Biochemist: The target is a transcriptional regulator of the BadM/Rrf2 family, with this sequence: MPKLFWMSSIQNMRMSEGVEWAVHCCLNLAWTGPDRALTATRLAAYYDLPAAYLNKQLQALARAGIVTSTPGPRGGFRLARPAASITLADLVTAIEGPEPAFRCAEIRRRGPGATAVDDTRCAVDQAMGRAELAWRRELAGQALSDLMATVDRTAPDAPERARRWFAT

The starting minibinder is: MSEFEKKLEESKKELIERFPEYKELIEEAFDFLEELYEKNPAAANHFLEYATSQVYYFADKIGAEAAKEVLEEYKEFAEELVKKEKKQ

In silico complex, binder last:
Amino acid sequence: MPKLFWMSSIQNMRMSEGVEWAVHCCLNLAWTGPDRALTATRLAAYYDLPAAYLNKQLQALARAGIVTSTPGPRGGFRLARPAASITLADLVTAIEGPEPAFRCAEIRRRGPGATAVDDTRCAVDQAMGRAELAWRRELAGQALSDLMATVDRTAPDAPERARRWFAT
Amino acid sequence: MSEFEKKLEESKKELIERFPEYKELIEEAFDFLEELYEKNPAAANHFLEYATSQVYYFADKIGAEAAKEVLEEYKEFAEELVKKEKKQ
Repeated sequence: MPKLFWMSSIQNMRMSEGVEWAVHCCLNLAWTGPDRALTATRLAAYYDLPAAYLNKQLQALARAGIVTSTPGPRGGFRLARPAASITLADLVTAIEGPEPAFRCAEIRRRGPGATAVDDTRCAVDQAMGRAELAWRRELAGQALSDLMATVDRTAPDAPERARRWFAT
Repeated sequence: MSEFEKKLEESKKELIERFPEYKELIEEAFDFLEELYEKNPAAANHFLEYATSQVYYFADKIGAEAAKEVLEEYKEFAEELVKKEKKQ
């Protein structure tokens, strides 16, 4: 059974590589800040990625108020608010954008058989909507600081390695 | 009236027209965005667009009770962001 994207036909339950990189960038900003801004070039070098690609993600985070950018020789990106106030849902919505309002214009009913299918569809849509809402709540309940705490337990050398690398 | 204030008032008016039973909740959830805008304009704009799209989306998928749930969650988020921005 493929674990692929059509099983997630509920669009808001899919994560892209851009979201994963946004999480990693924010972790590095949290570990090295607030005293040090990180440039897109330095973050891209750390992950061996094209700087333009990562800059696209960082700009999306800036538009959402998750990071700020400052110019100059000590400039770069910083978290715009505490790591405890930035959730995984915030990162997903910043990168993927808000789902457009889905306004079903009208309930269409046609004949006895069509009516039975429409009635069942309504119940199915409600069930799928509840799953999407639960997924959104789960991500909204996980802050960047929670991830930092997990890394402190499972990979305690990683924050210091990042600080050391970005210090050079 | 600023462009953000115009956008906010239009969004609230549309929501209240759709969910008149939640008028007070809509006002409360969205009024904090004016204060947030003073501290973090990008976050305020992002939350306004995201919150409205999510309220409509889940209300259409689940029903009006989901709109209430999403609005309550966004009120809590906005309140917390305003508190945390004041410390900076």

Structural biologist: All structures and binding outcomes here are computed predictions, with nothing measured experimentally.

Biochemist: With the starting design as the reference, what does the substitution I62N do?

Structural biologist: Binder Ile62, on helix 3, rests against target Gly129 and Arg130. The change is a predicted loss. The variant cannot be placed reliably, perhaps because polar asparagine is a poor match for that packing surface.

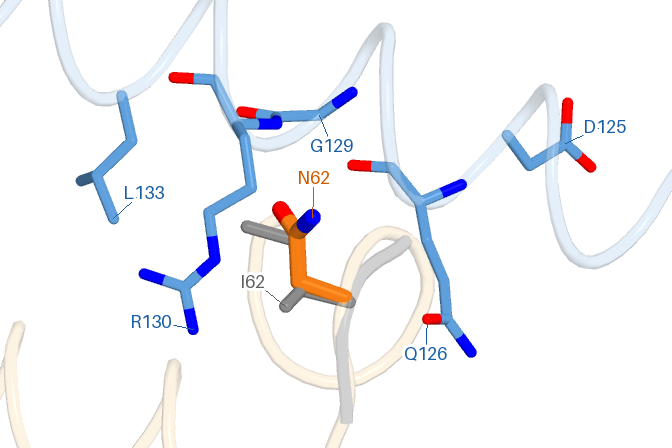
I62N overlaid on the reference pose, with the old side chain gray, the new one orange, and target residues including Gly129 and Arg130 blue. The close-ups each come from a single predicted structure, whose polar contacts are dashed; the text follows the consensus of the predictions, so the two can differ.

Biochemist: What about S53K, on the same helix?

Structural biologist: Ser53 hydrogen-bonds to the backbone of target Glu99. Lysine is predicted to be tolerated, with no clear change, so the reference stays. It just grazes target Pro98. Meanwhile binder Tyr50 trades target Thr93 for Gly97, and binder Phe77 meets target Asp90, possibly offsetting the lost bond.

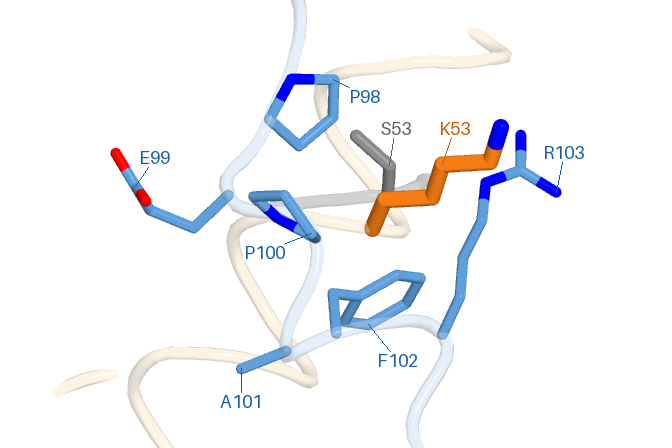
S53K beside target Pro98, Glu99 and Phe102.

Biochemist: And Y56D together with Y57Q?

Structural biologist: On helix 3, Tyr56 lies against target Ala101, while Tyr57 both contacts and hydrogen-bonds to target Glu132. The pair underperforms in silico and leaves the binding mode uncertain. Losing aromatic surface may be responsible, but neither substitution can be singled out.

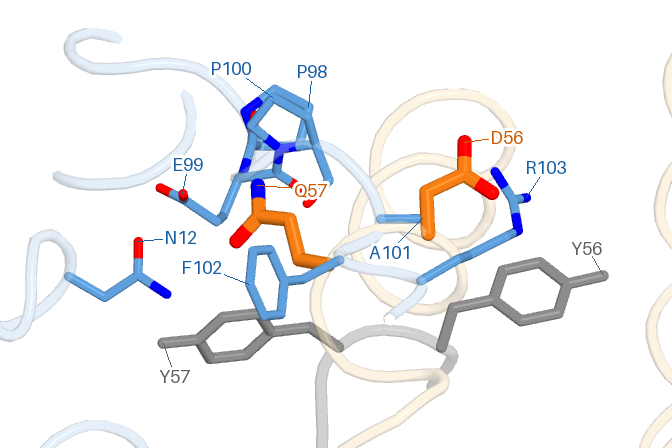
Y56D and Y57Q overlaid on the reference pose, near target Asn12, Pro100 and Ala101.

Biochemist: How does E49I with V70K fare?

Structural biologist: Glu49 on helix 3 brushes target Pro98, and Val70 on helix 4 brushes target Leu133. This step is predicted to be damaging. No dependable complex emerges, and such light contacts do not explain why.

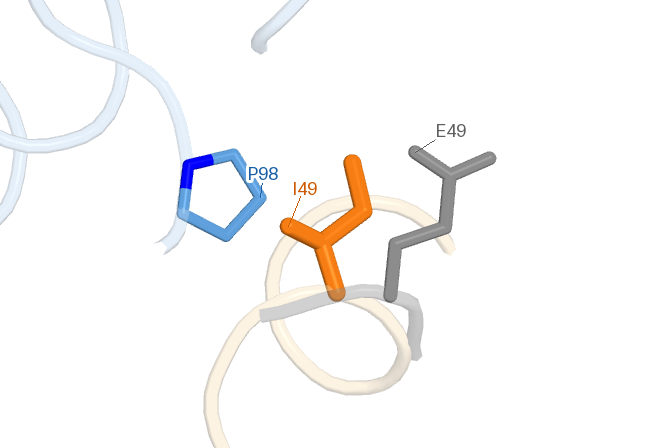
E49I overlaid on the reference pose, near target Pro98.

Biochemist: What happens with K61L?

Structural biologist: Lys61, on helix 3, leans on target Gly129. Leucine brings a predicted loss, with no settled position for the binder. The site may need lysine's reach or its charge, as acidic target residues lie nearby.

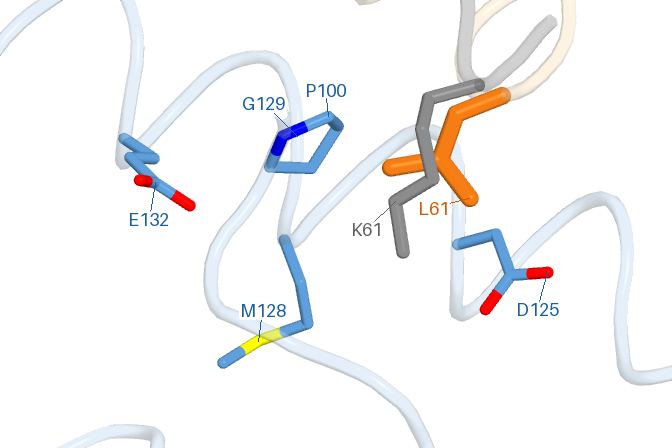
K61L among target Asp125, Gly129 and Glu132.

Biochemist: And reversing a charge with K84E?

Structural biologist: Lys84, late in helix 4, sits against target Ser85. Glutamate underperforms in silico. Its contacts are uncertain, but a shorter, negative side chain may suit this edge of the site less well.

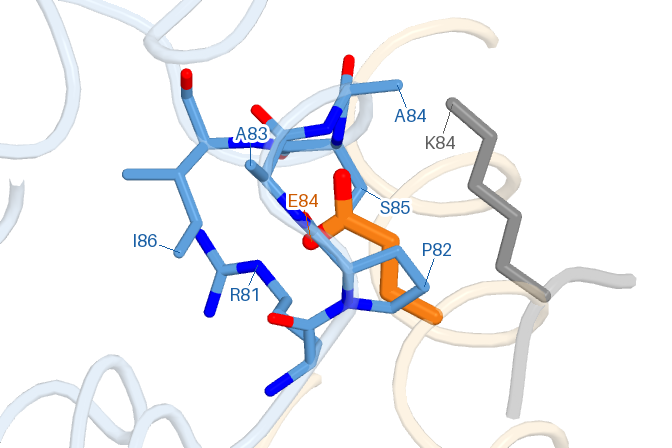
K84E overlaid on the reference pose, near target Ala84 and Ser85.

Biochemist: Back at binder position 61, what about K61S?

Structural biologist: This again replaces the lysine beside target Gly129, and it is predicted to be damaging. The docking is unresolved. Since both a greasy and a small polar replacement fall short, a long, positive side chain probably matters.

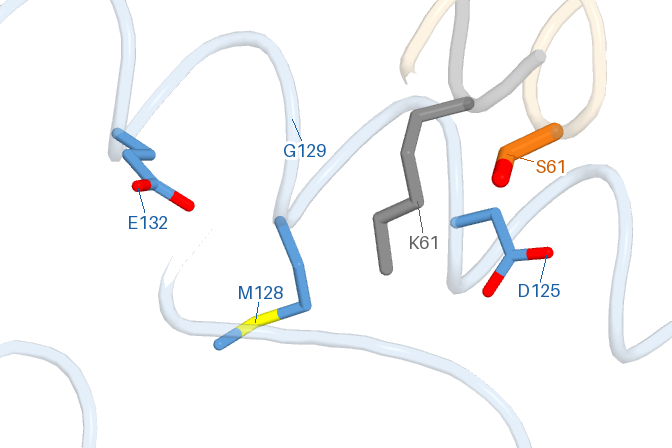
K61S with target Asp125, Gly129 and Glu132.

Biochemist: What does I62M do?

Structural biologist: It replaces the isoleucine lying on target Gly129 and Arg130, and the result is a predicted loss. No trustworthy arrangement appears. Methionine is hydrophobic, so polarity cannot explain both this and the asparagine result; isoleucine's branched shape may be what fits.

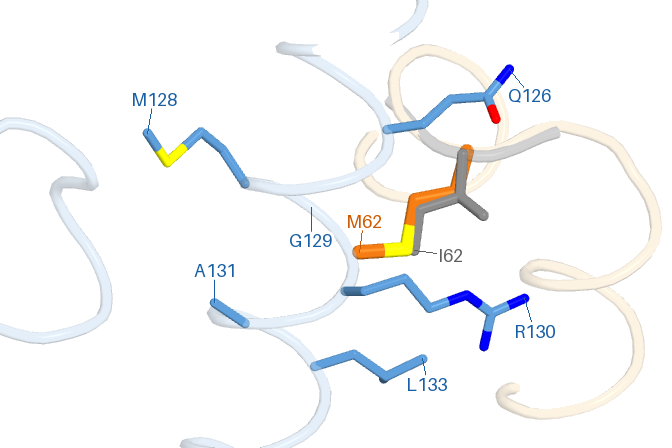
I62M overlaid on the reference pose, near target Gly129, Arg130 and Leu133.

Biochemist: How about H46I?

Structural biologist: His46, on helix 3, nestles against target Ala64 and Thr93 and hydrogen-bonds to the latter. Isoleucine underperforms in silico, leaving the binder's placement in doubt. It offers neither a flat ring nor a side-chain hydrogen bond, and either could matter.

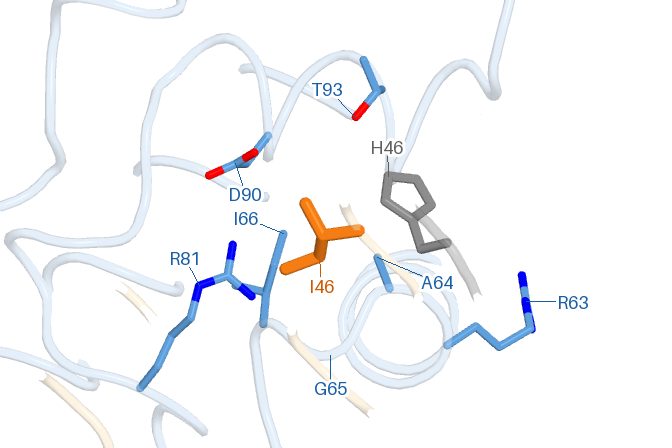
H46I overlaid on the reference pose, near target Ala64 and Thr93.

Biochemist: And A43D, a turn earlier?

Structural biologist: Ala43 makes glancing contact with target Ala64, Gly65 and Arg81. Aspartate is predicted to be damaging. The complex is poorly defined, which suggests little room for a larger, charged group despite the nearby arginine.

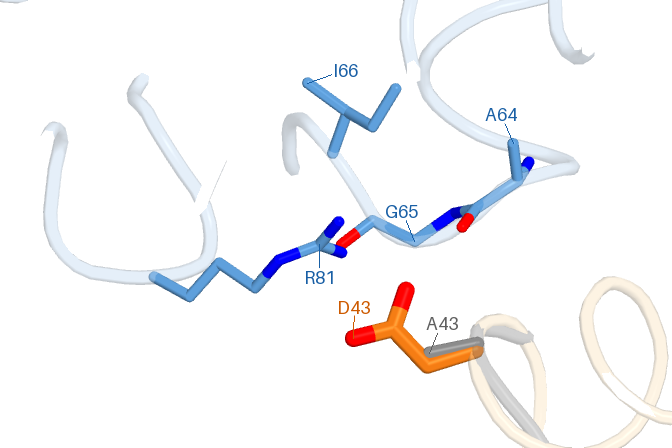
A43D overlaid on the reference pose, near target Ala64, Gly65 and Arg81.

Biochemist: What comes of F77Y?

Structural biologist: Phe77, on helix 4, only skims target Ala140. Tyrosine gives a predicted gain, and this variant becomes the reference. The added hydroxyl hydrogen-bonds to target Asp90, probably giving the ring a polar anchor it lacked.

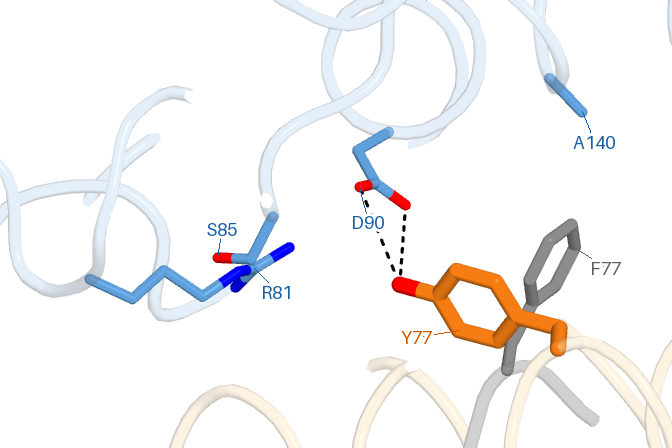
F77Y with target Arg81, Asp90 and Ala140.

Biochemist: With Tyr77 in place, what does S11K do?

Structural biologist: Ser11, on helix 1, has no persistent contact with the target. The variant outperforms the reference in silico and replaces it. Lysine has no lasting target partner either, so the contacts leave this result unexplained.

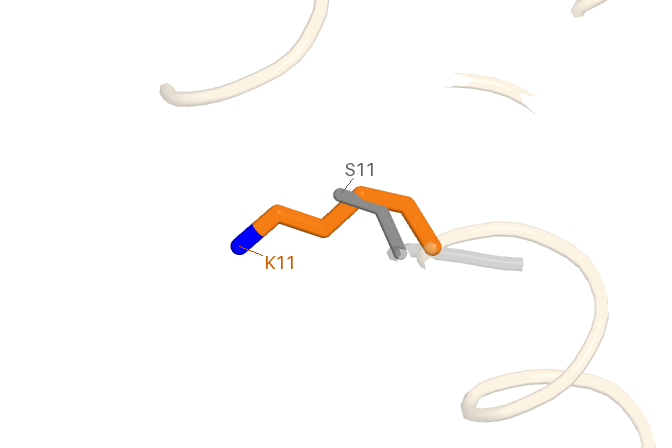
S11K, with no target residue close enough to be drawn.

Biochemist: What about S53L on that background?

Structural biologist: In this reference, Ser53 rests on target Phe102. Leucine causes a large predicted loss, and no reliable binding mode remains. Lysine is tolerated in the earlier background, so size alone is an unlikely cause; a branched, nonpolar side chain may be unable to bend away as lysine can.

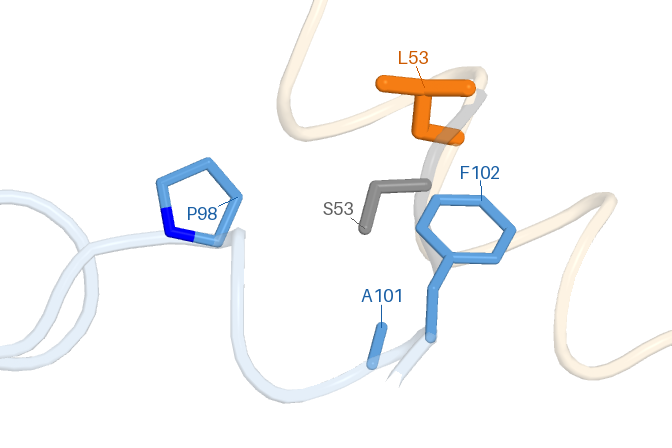
S53L overlaid on the reference pose, near target Pro98, Ala101 and Phe102.

Biochemist: And Y57Q on its own?

Structural biologist: Tyr57 now hydrogen-bonds to target Asn12 and Glu132 and presses against Ala101 and Glu132. Glutamine is predicted to be severely damaging. It lies against target Pro100 instead. Binder Lys61 also shifts, exchanging its hydrogen bond to target Ser9 for one to the Phe102 backbone and a salt bridge with Asp125. These apparently cannot make up for tyrosine's ring and far-reaching hydroxyl.

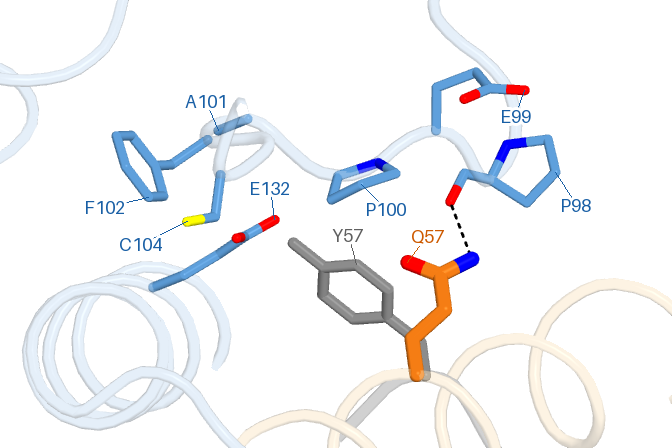
Y57Q with target Pro100, Ala101 and Glu132.

Biochemist: How does the step combining E73D and E85L turn out?

Structural biologist: Both are on helix 4. Glu73 forms salt bridges with target Arg136 and Arg137 and lies along the latter, while Glu85 scarcely reaches target Arg81. Together the substitutions give a large predicted gain and make the new reference. Asp73 keeps the bridge to Arg137, Leu85 settles against Arg81, and binder Tyr77 adds packing with target Asp90. Leucine may suit the hydrocarbon stretch of the arginine, but the credit cannot be divided between the substitutions.

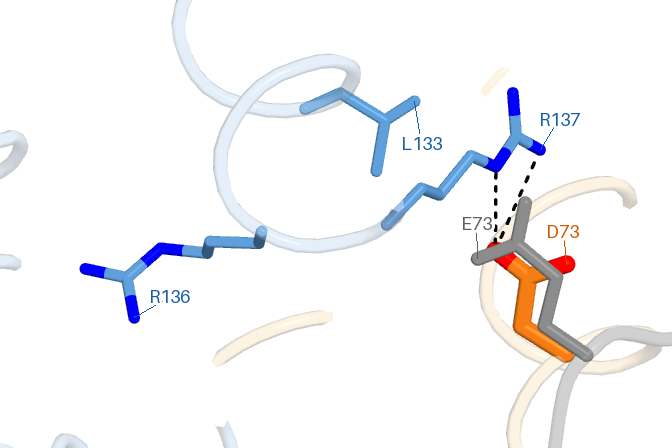
E73D with target Leu133, Arg136 and Arg137.

Biochemist: What does A43K do?

Structural biologist: Ala43 still sits lightly against target Ala64, Gly65 and Arg81. Lysine underperforms by a wide margin in silico, with no credible placement. As neither charge is accepted here, limited space is the likeliest explanation.

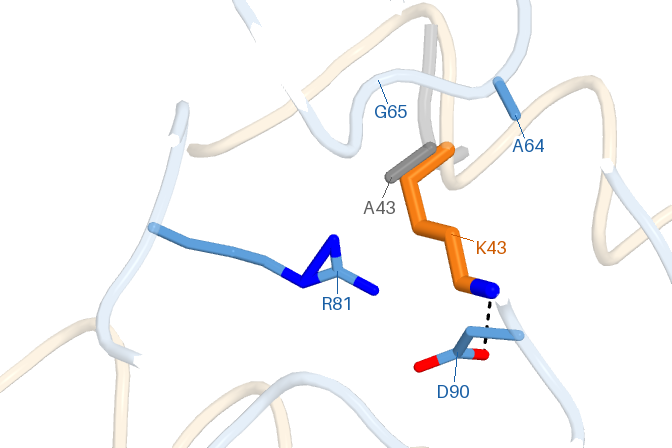
A43K overlaid on the reference pose, near target Ala64, Gly65 and Arg81.

Biochemist: Which design is best overall?

Structural biologist: The one carrying S11K, E73D, F77Y and E85L, which shows a large predicted gain over the start and a confidently modelled interface: MSEFEKKLEEKKKELIERFPEYKELIEEAFDFLEELYEKNPAAANHFLEYATSQVYYFADKIGAEAAKEVLEDYKEYAEELVKKLKKQ

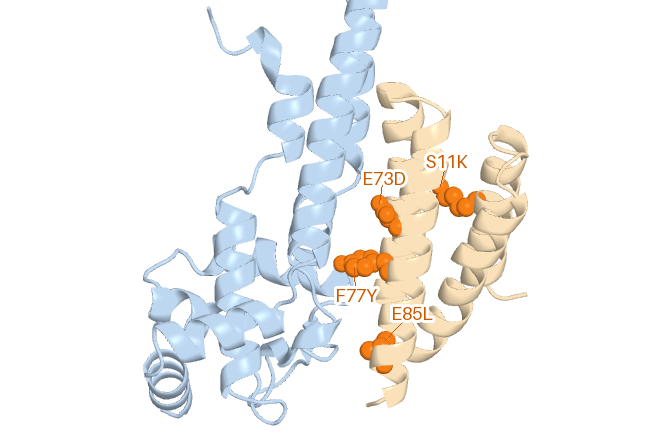
The whole final complex, with the target pale blue, the binder pale orange, and side chains that differ from the start as orange spheres.

Biochemist: So what does this target want from a binder?

Structural biologist: The predictions favor rings along binder helix 3, most of them able to hydrogen-bond: His46 at target Thr93, Tyr50 at target Glu96 and Pro98, Tyr57 at target Asn12 and Glu132, and Phe58 against target Leu133 and Arg136. Tyr50 and Phe58 are never varied, so their case rests on contacts alone. Around target Gly129, the preference is for the binder's long, positive Lys61 and branched Ile62.

On helix 4, they favor acidic residues at 69 and 73 facing target Arg130 and Arg137, a tyrosine at 77 for target Asp90, and a lysine at 84 beside target Ser85. Leucines at 81 and 85 cover target Arg81, though Leu85 is supported only in combination with Asp73.

They disfavor larger, charged residues at binder position 43, leucine at 53, and charge reversal at 84, along with trading away the rings at 46 and 57, the lysine at 61 or the isoleucine at 62.